Mutating a minibinder against a Paenibacillus protein

The target is a cyclic nucleotide-binding domain-containing protein from Paenibacillus, possibly just one domain of it. Its binding site is built mostly from strands and mixes hydrophobic side chains with acidic and polar ones.

Target sequence: MPKQRQLIEPSDFERMRVFQQPISIFLQGELIGENVIIQSHDEELVLSTIGEWYVKANCQFLSKR

Starting binder, 85 residues: MREEVRELILEILEVIAEAPDPREARRAYRTFQRATAGYRELSPRELLESLRRFFEAFADFFAREAVLDEVFERLLEALEEEESQ

Computed backbone of the complex, before any changes:
Amino acid sequence: MPKQRQLIEPSDFERMRVFQQPISIFLQGELIGENVIIQSHDEELVLSTIGEWYVKANCQFLSKR
Amino acid sequence: MREEVRELILEILEVIAEAPDPREARRAYRTFQRATAGYRELSPRELLESLRRFFEAFADFFAREAVLDEVFERLLEALEEEESQ
């Protein structure tokens, strides 16, 4: 039963950005961002509203429901 | 912001993210994120000071990741160049 969805495609990230929905971010299985709100994103990067950089290649991004 | 500085920051984060100890990687990653969080708002001098504190706090980590010393030096040089402008 998925209560969280992994963000993979650019549209996944854009949906979370537009609706300002919180996400959880993991690095090597460790939680490194909780309740993060996306300000911008591109091919390599997610930038949070408080200026935190998350490299897409290294992180797993999950939406909260 | 300058593409060169952005790329160097990303490169550092990628090296940190690949460290063999996940807890140390997480700690270093989050600390570096916070050190660079205000790079659009901070002066180049303030950012340089923040980055120097970060590297001092993680000196043992950088000793094991020699490529980080090189990338960090290039980041500092890029920021110093911006400060002189």

The binder's first two helices cover target Trp53 and Val55 and reach target Leu27 and Ile32, with the target's acidic Asp42 and Glu44 beside the first helix. All structures and outcomes here are computed rather than measured. Each variant is made from the best design so far, and its mutations carry forward only where stated.

The first variant combines p.Glu18Arg, p.Tyr29Arg and p.Tyr39Arg. Binder Glu18 grazes target Gln28 and Asn58. In the second helix, Tyr29 rests on target Leu27 and Ile32 and hydrogen-bonds to the Val55 backbone, while Tyr39 meets target Trp53. With these mutations, the binder is predicted to bind far less avidly. No reliable pose emerges, plausibly because two aromatic contacts give way to flexible, charged side chains.

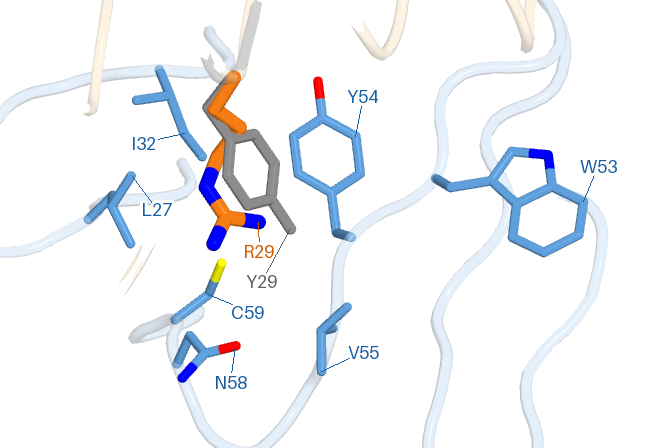
Mutation p.Tyr29Arg, overlaid on the earlier pose, with the old side chain gray, the new orange, and target residues including Leu27, Ile32 and Val55 blue. Dashes in these pictures mark polar contacts in a single prediction; only those that persist from model to model count as bonds in the text.

Next come p.Glu14Thr, p.Arg26Ile and p.Arg30Ala. Binder Glu14 touches target Val55. Both arginines lie against target Ile32 and hydrogen-bond to the target backbone, Arg26 at Leu31 and Arg30 at Ile32. The modelled complex seems more loosely bound. Its geometry is uncertain, but losing those hydrogen bonds may contribute.

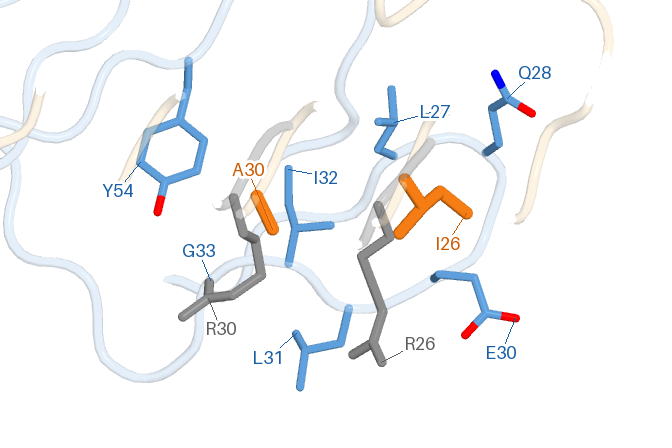
Mutations p.Arg26Ile and p.Arg30Ala beside target Glu30, Leu31 and Ile32.

In the first helix, p.Leu13Asp and p.Glu14Thr replace two residues touching target Val55, the leucine also meeting Trp53. The pair seems to hurt predicted binding. The binder cannot be placed reliably, and burying aspartate against hydrophobic side chains is a likely cost.

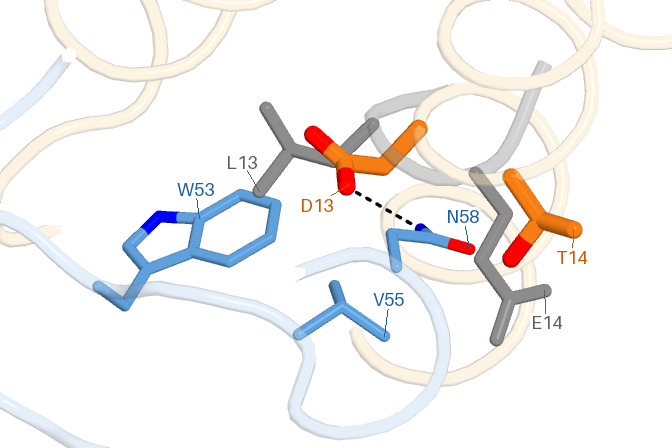
Mutations p.Leu13Asp and p.Glu14Thr near target Trp53 and Val55.

Mutations p.Ala17Val and p.Ala19Leu enlarge residues around the first helix's end whose backbones hydrogen-bond to target Gln28. Binder Ala17 also fits against target Leu27 and Asn58. This sequence is computed to bind more loosely. No dependable pose results; valine may crowd the site or suit the helix poorly.

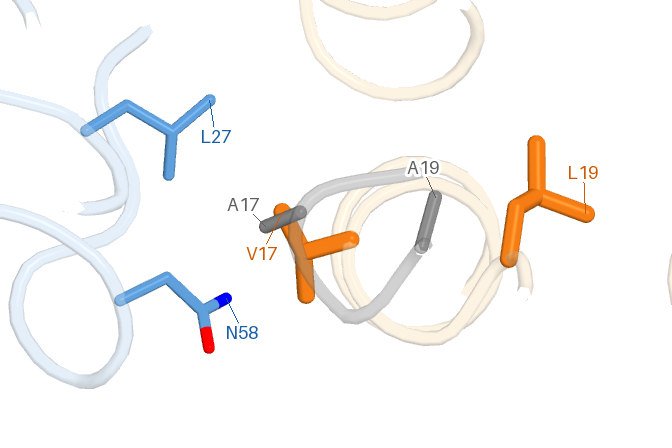
Mutations p.Ala17Val and p.Ala19Leu near target Leu27 and Asn58.

Another variant pairs p.Glu7Asp with p.Thr36Val. Binder Glu7 sits near the like-charged target Glu44, and Thr36, in the second helix, brushes target Trp53. The mutations produce a predicted gain in binding and are kept. Binder Asp7 still faces the same charge, but Val36 now packs against the tryptophan, suggesting a benefit from exchanging a hydroxyl for a methyl group.

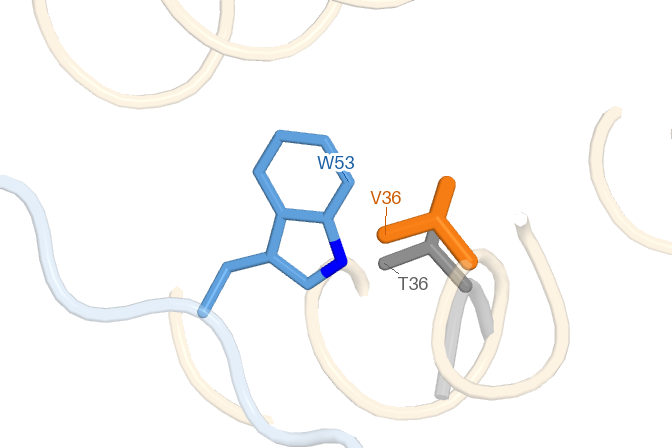
Mutation p.Thr36Val beside target Trp53.

Mutations p.Leu13Phe and p.Arg26Val replace the leucine on target Trp53 and Val55 and the arginine on target Glu30 and Ile32. The binder is expected to bind more avidly, and both carry forward. Its Phe13 keeps the leucine's partners, while Val26 gives up a backbone hydrogen bond and adds target Leu27. Better hydrophobic packing may outweigh that loss and the contacts shed by binder Glu14 and Ala17.

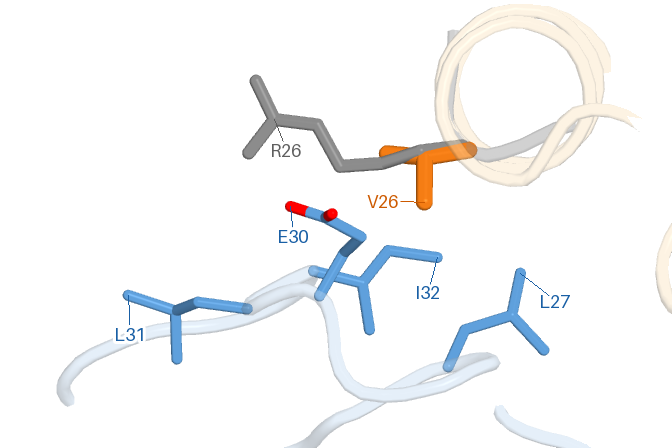
Mutation p.Arg26Val among target Leu27, Glu30 and Ile32.

In the variant with p.Ile9Leu and p.Ala63Gly, the original isoleucine touches target Trp53, whereas the third-helix alanine has no lasting target contact. The modelled complex seems about as tightly bound, and neither mutation is kept. Binder Leu9 meets the same tryptophan, consistent with a conservative exchange.

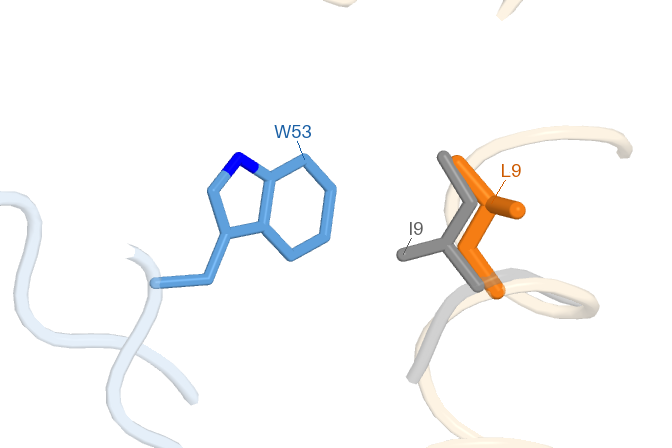
Mutation p.Ile9Leu beside target Trp53.

Mutations p.Leu10Trp and p.Arg40Leu alter a leucine currently lying on target Glu44 and Trp53 and an arginine skimming target Leu47. They seem to hurt predicted binding severely. No trustworthy pose remains, perhaps because tryptophan is too bulky for position 10.

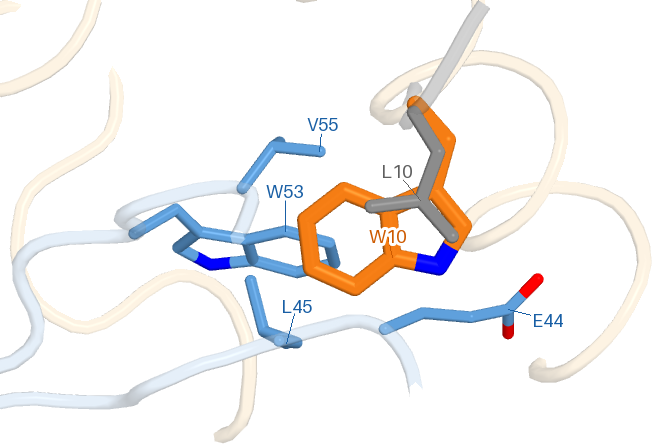
Mutation p.Leu10Trp, overlaid on the earlier pose, near target Glu44, Leu45 and Trp53.

Next are p.Arg6Glu and p.Glu18Val. Binder Arg6 forms salt bridges with target Asp42 and Glu44 and leans on Trp53; binder Glu18 hardly reaches target Gln28. This sequence is predicted to bind more loosely. Its Val18 stays marginal, Glu6 holds no stable contact, and Val36 leaves the tryptophan. Despite new contacts elsewhere, reversing the charge beside two acids is the likely cause.

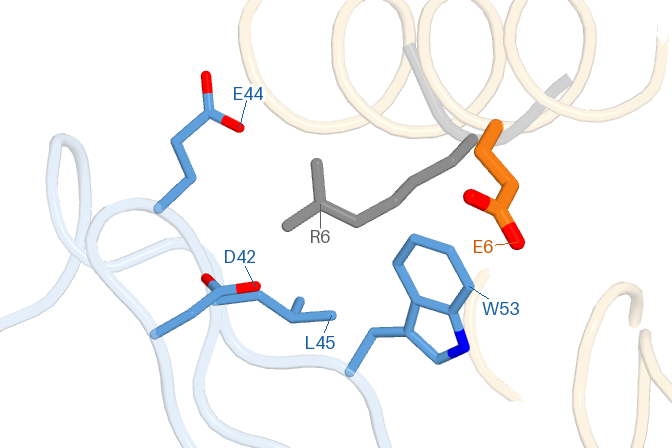
Mutation p.Arg6Glu near target Asp42, Glu44 and Trp53.

Mutations p.Leu10Asn and p.Phe13Tyr add polarity to two side chains covering target Trp53. Together they produce a large predicted loss in binding. Binder Tyr13 keeps the phenylalanine's partners, but Asn10 trades its packing for a hydrogen bond to target Glu44, and binder Val36 loses the tryptophan. That bond probably cannot repay the lost hydrophobic cover.

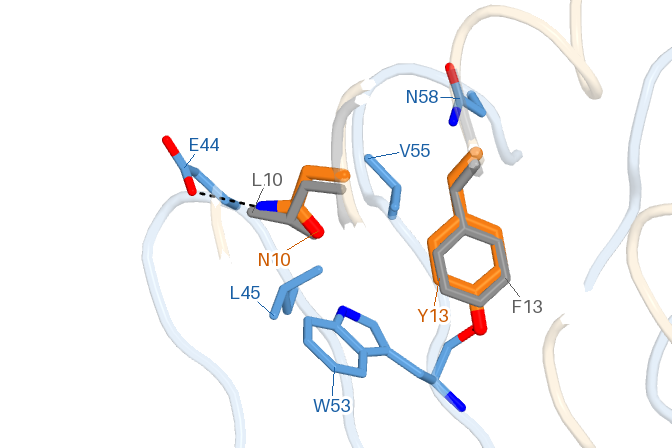
Mutations p.Leu10Asn and p.Phe13Tyr near target Glu44, Trp53 and Val55.

With p.Ile9Val, p.Ala25Gly and p.Tyr29Leu, three residues shrink: one on target Trp53, one grazing Leu27 and Gln28, and the tyrosine bonded to the target's Val55 backbone. The binder is expected to bind less avidly. Its Val9 retains the tryptophan, Gly25 makes no lasting contact, and Leu29 keeps only target Ile32. Losing the tyrosine's reach and hydroxyl may matter, as may the shift of binder Arg6 and Leu10 off the tryptophan.

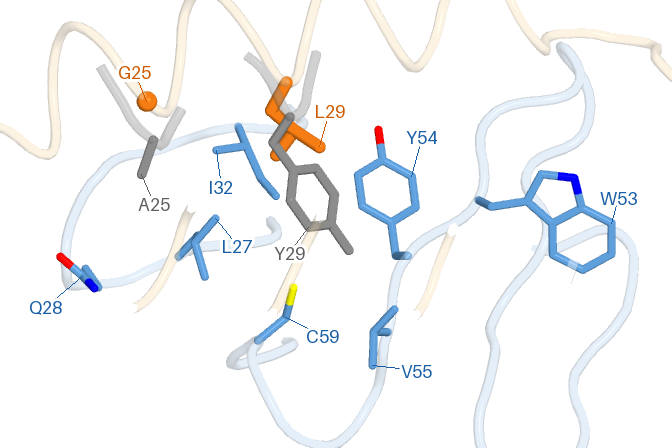
Mutations p.Tyr29Leu and p.Ala25Gly near target Leu27, Ile32 and Val55.

Mutations p.Arg6Val, p.Glu14Pro and p.Arg40Met replace the salt-bridging arginine and residues lightly touching target Asn58 and Leu47, respectively. The modelled complex seems far more loosely bound. Its arrangement is unresolved, but valine cannot form salt bridges, and proline may disrupt the first helix.

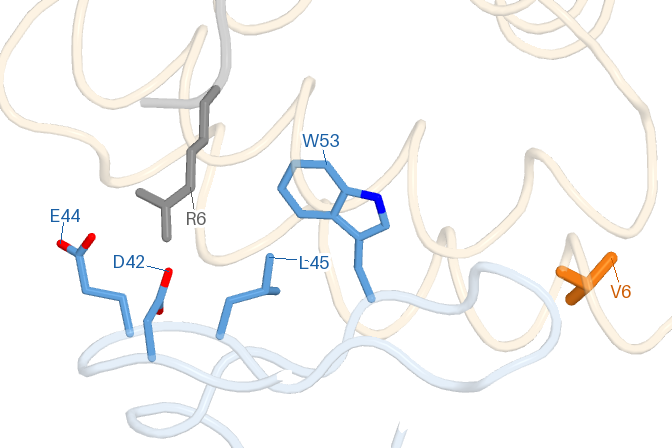
Mutation p.Arg6Val, overlaid on the earlier pose, near target Asp42 and Glu44.

Another variant carries p.Ile9Phe, p.Glu18Leu and p.Val26Glu. The old residues respectively touch target Trp53, graze Gln28, and cover Leu27, Glu30 and Ile32. The combination seems to hurt predicted binding. Binder Phe9 and Leu18 keep those partners, though Tyr39 loses the tryptophan. Binder Glu26 leaves target Leu27 and puts its charge near target Glu30, probably causing repulsion.

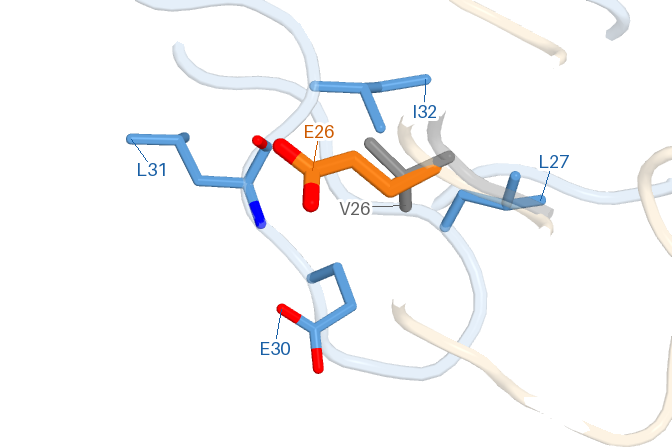
Mutation p.Val26Glu among target Leu27, Glu30 and Ile32.

Mutations p.Phe13Val and p.Tyr39Phe alter two aromatic residues resting on target Trp53. This sequence is computed to bind much more loosely. Binder Val13 keeps only target Val55, while binder Phe39, Arg6 and Leu10 all lack the tryptophan contact. Valine may be too short to support this cluster.

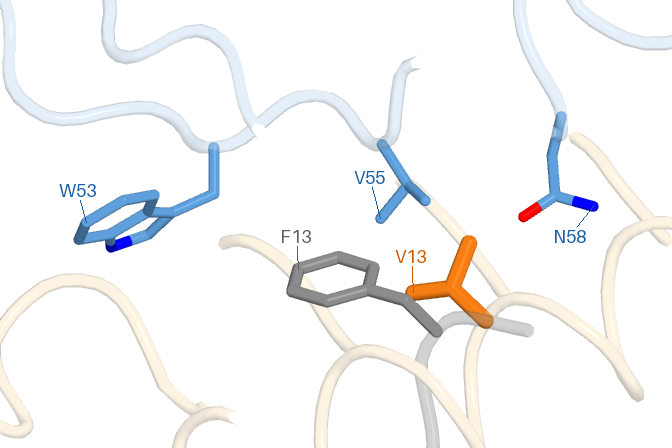
Mutation p.Phe13Val near target Trp53 and Val55.

Mutations p.Arg6Met and p.Tyr29Lys remove the charge paired with target Asp42 and Glu44 and the ring lying on target Leu27 and Ile32. They produce a large predicted loss in binding. No convincing pose is found, plausibly because both helices lose an anchor.

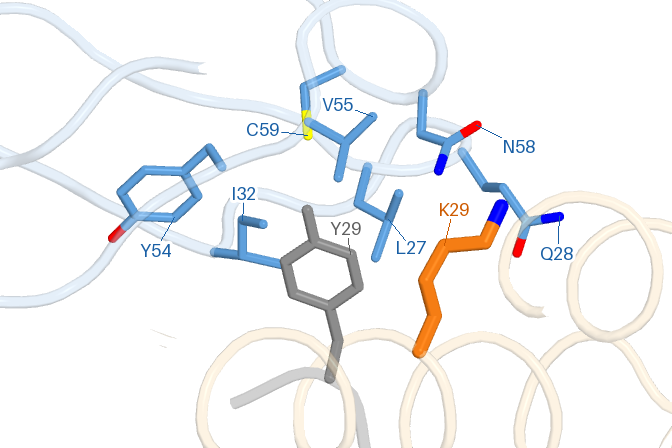
Mutation p.Tyr29Lys near target Leu27, Ile32 and Val55.

Now p.Ile9Leu returns alongside p.Glu14Asp. The isoleucine touches target Trp53, and the glutamate just reaches target Asn58. The binder is predicted to bind more avidly, and both mutations are kept. Its Leu9 retains the tryptophan, while Asp14 and Tyr29 both gain hydrogen bonds to target Asn58. Since p.Ile9Leu appeared in a neutral variant, the shorter acid is the likelier contributor, though it is not tested alone.

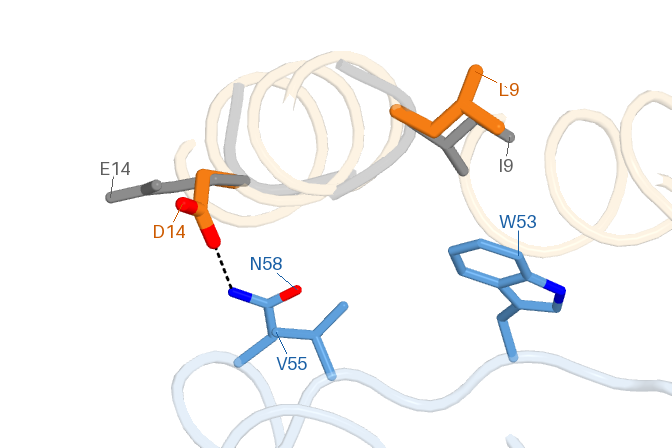
Mutations p.Glu14Asp and p.Ile9Leu near target Trp53 and Asn58.

Mutations p.Met1Ser, p.Leu10Ile and p.Tyr39Phe change a terminal residue without stable target contact and two residues on target Trp53. The modelled complex seems more tightly bound, and all three carry forward. Binder Ser1 stays free, while Ile10 keeps target Glu44 and exchanges Trp53 for Leu45 and Val55, possibly a better fit. Binder Phe39 holds the tryptophan, suggesting that its earlier detachment depended on p.Phe13Val.

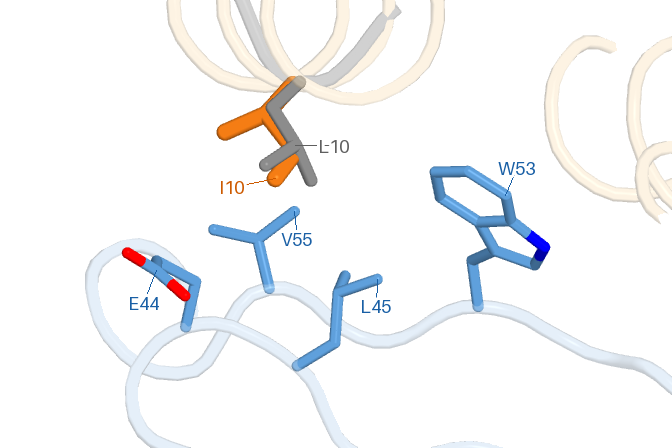
Mutation p.Leu10Ile among target Glu44, Leu45, Trp53 and Val55.

Next come p.Ala19Ile, p.Pro22Thr and p.Glu83Ala. Binder Ala19 and Pro22 contact target Gln28; binder Glu83, in the fourth helix, has no regular target partner. The mutations seem to matter little for predicted binding and are not kept. Binder Ile19 preserves the backbone hydrogen bond, and Thr22 bonds to target Gln28 and touches Glu30, gains perhaps offset by binder Val26 leaving target Leu27.

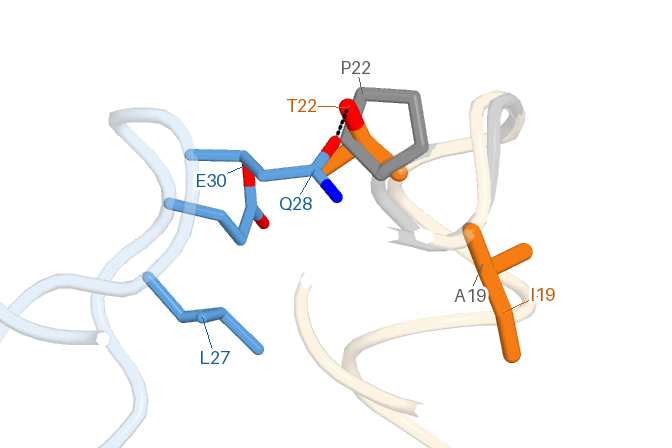
Mutations p.Pro22Thr and p.Ala19Ile near target Leu27, Gln28 and Glu30.

The best design overall carries p.Met1Ser, p.Glu7Asp, p.Ile9Leu, p.Leu10Ile, p.Leu13Phe, p.Glu14Asp, p.Arg26Val, p.Thr36Val and p.Tyr39Phe. Its interface is confidently modelled, and its predicted binding is far better than the starting binder's.

Final sequence: SREEVRDLLIEIFDVIAEAPDPREAVRAYRTFQRAVAGFRELSPRELLESLRRFFEAFADFFAREAVLDEVFERLLEALEEEESQ

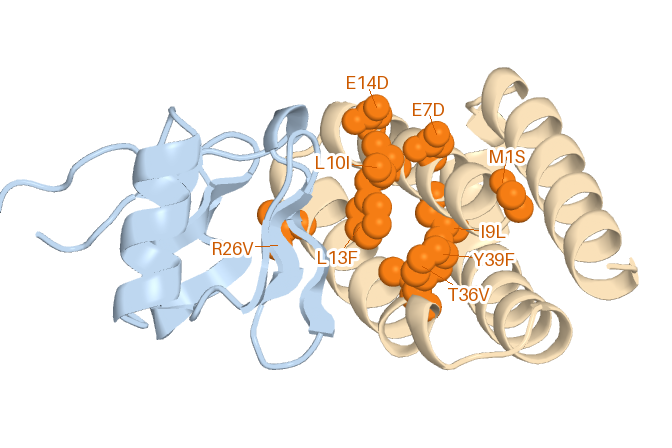
The final complex, with the target pale blue, the binder pale orange and mutated side chains as orange spheres.

The predictions favor surrounding target Trp53 and Val55 with hydrophobic side chains of suitable size, here binder Leu9, Ile10, Phe13, Val36 and Phe39. Around this core they favor Arg6 facing target Asp42 and Glu44, Asp14 bonding to target Asn58, and a compact Val26 on target Leu27 and Ile32. Binder position 29 appears to need tyrosine, which supplies both packing and hydrogen bonds.

Because the mutations come in groups, single-position rules remain inferences. The predictions argue against removing the binder's Arg6 or Tyr29, placing acids at positions 6, 13 or 26, making position 10 very bulky or polar, shrinking position 13, putting proline at 14, or enlarging Ala17.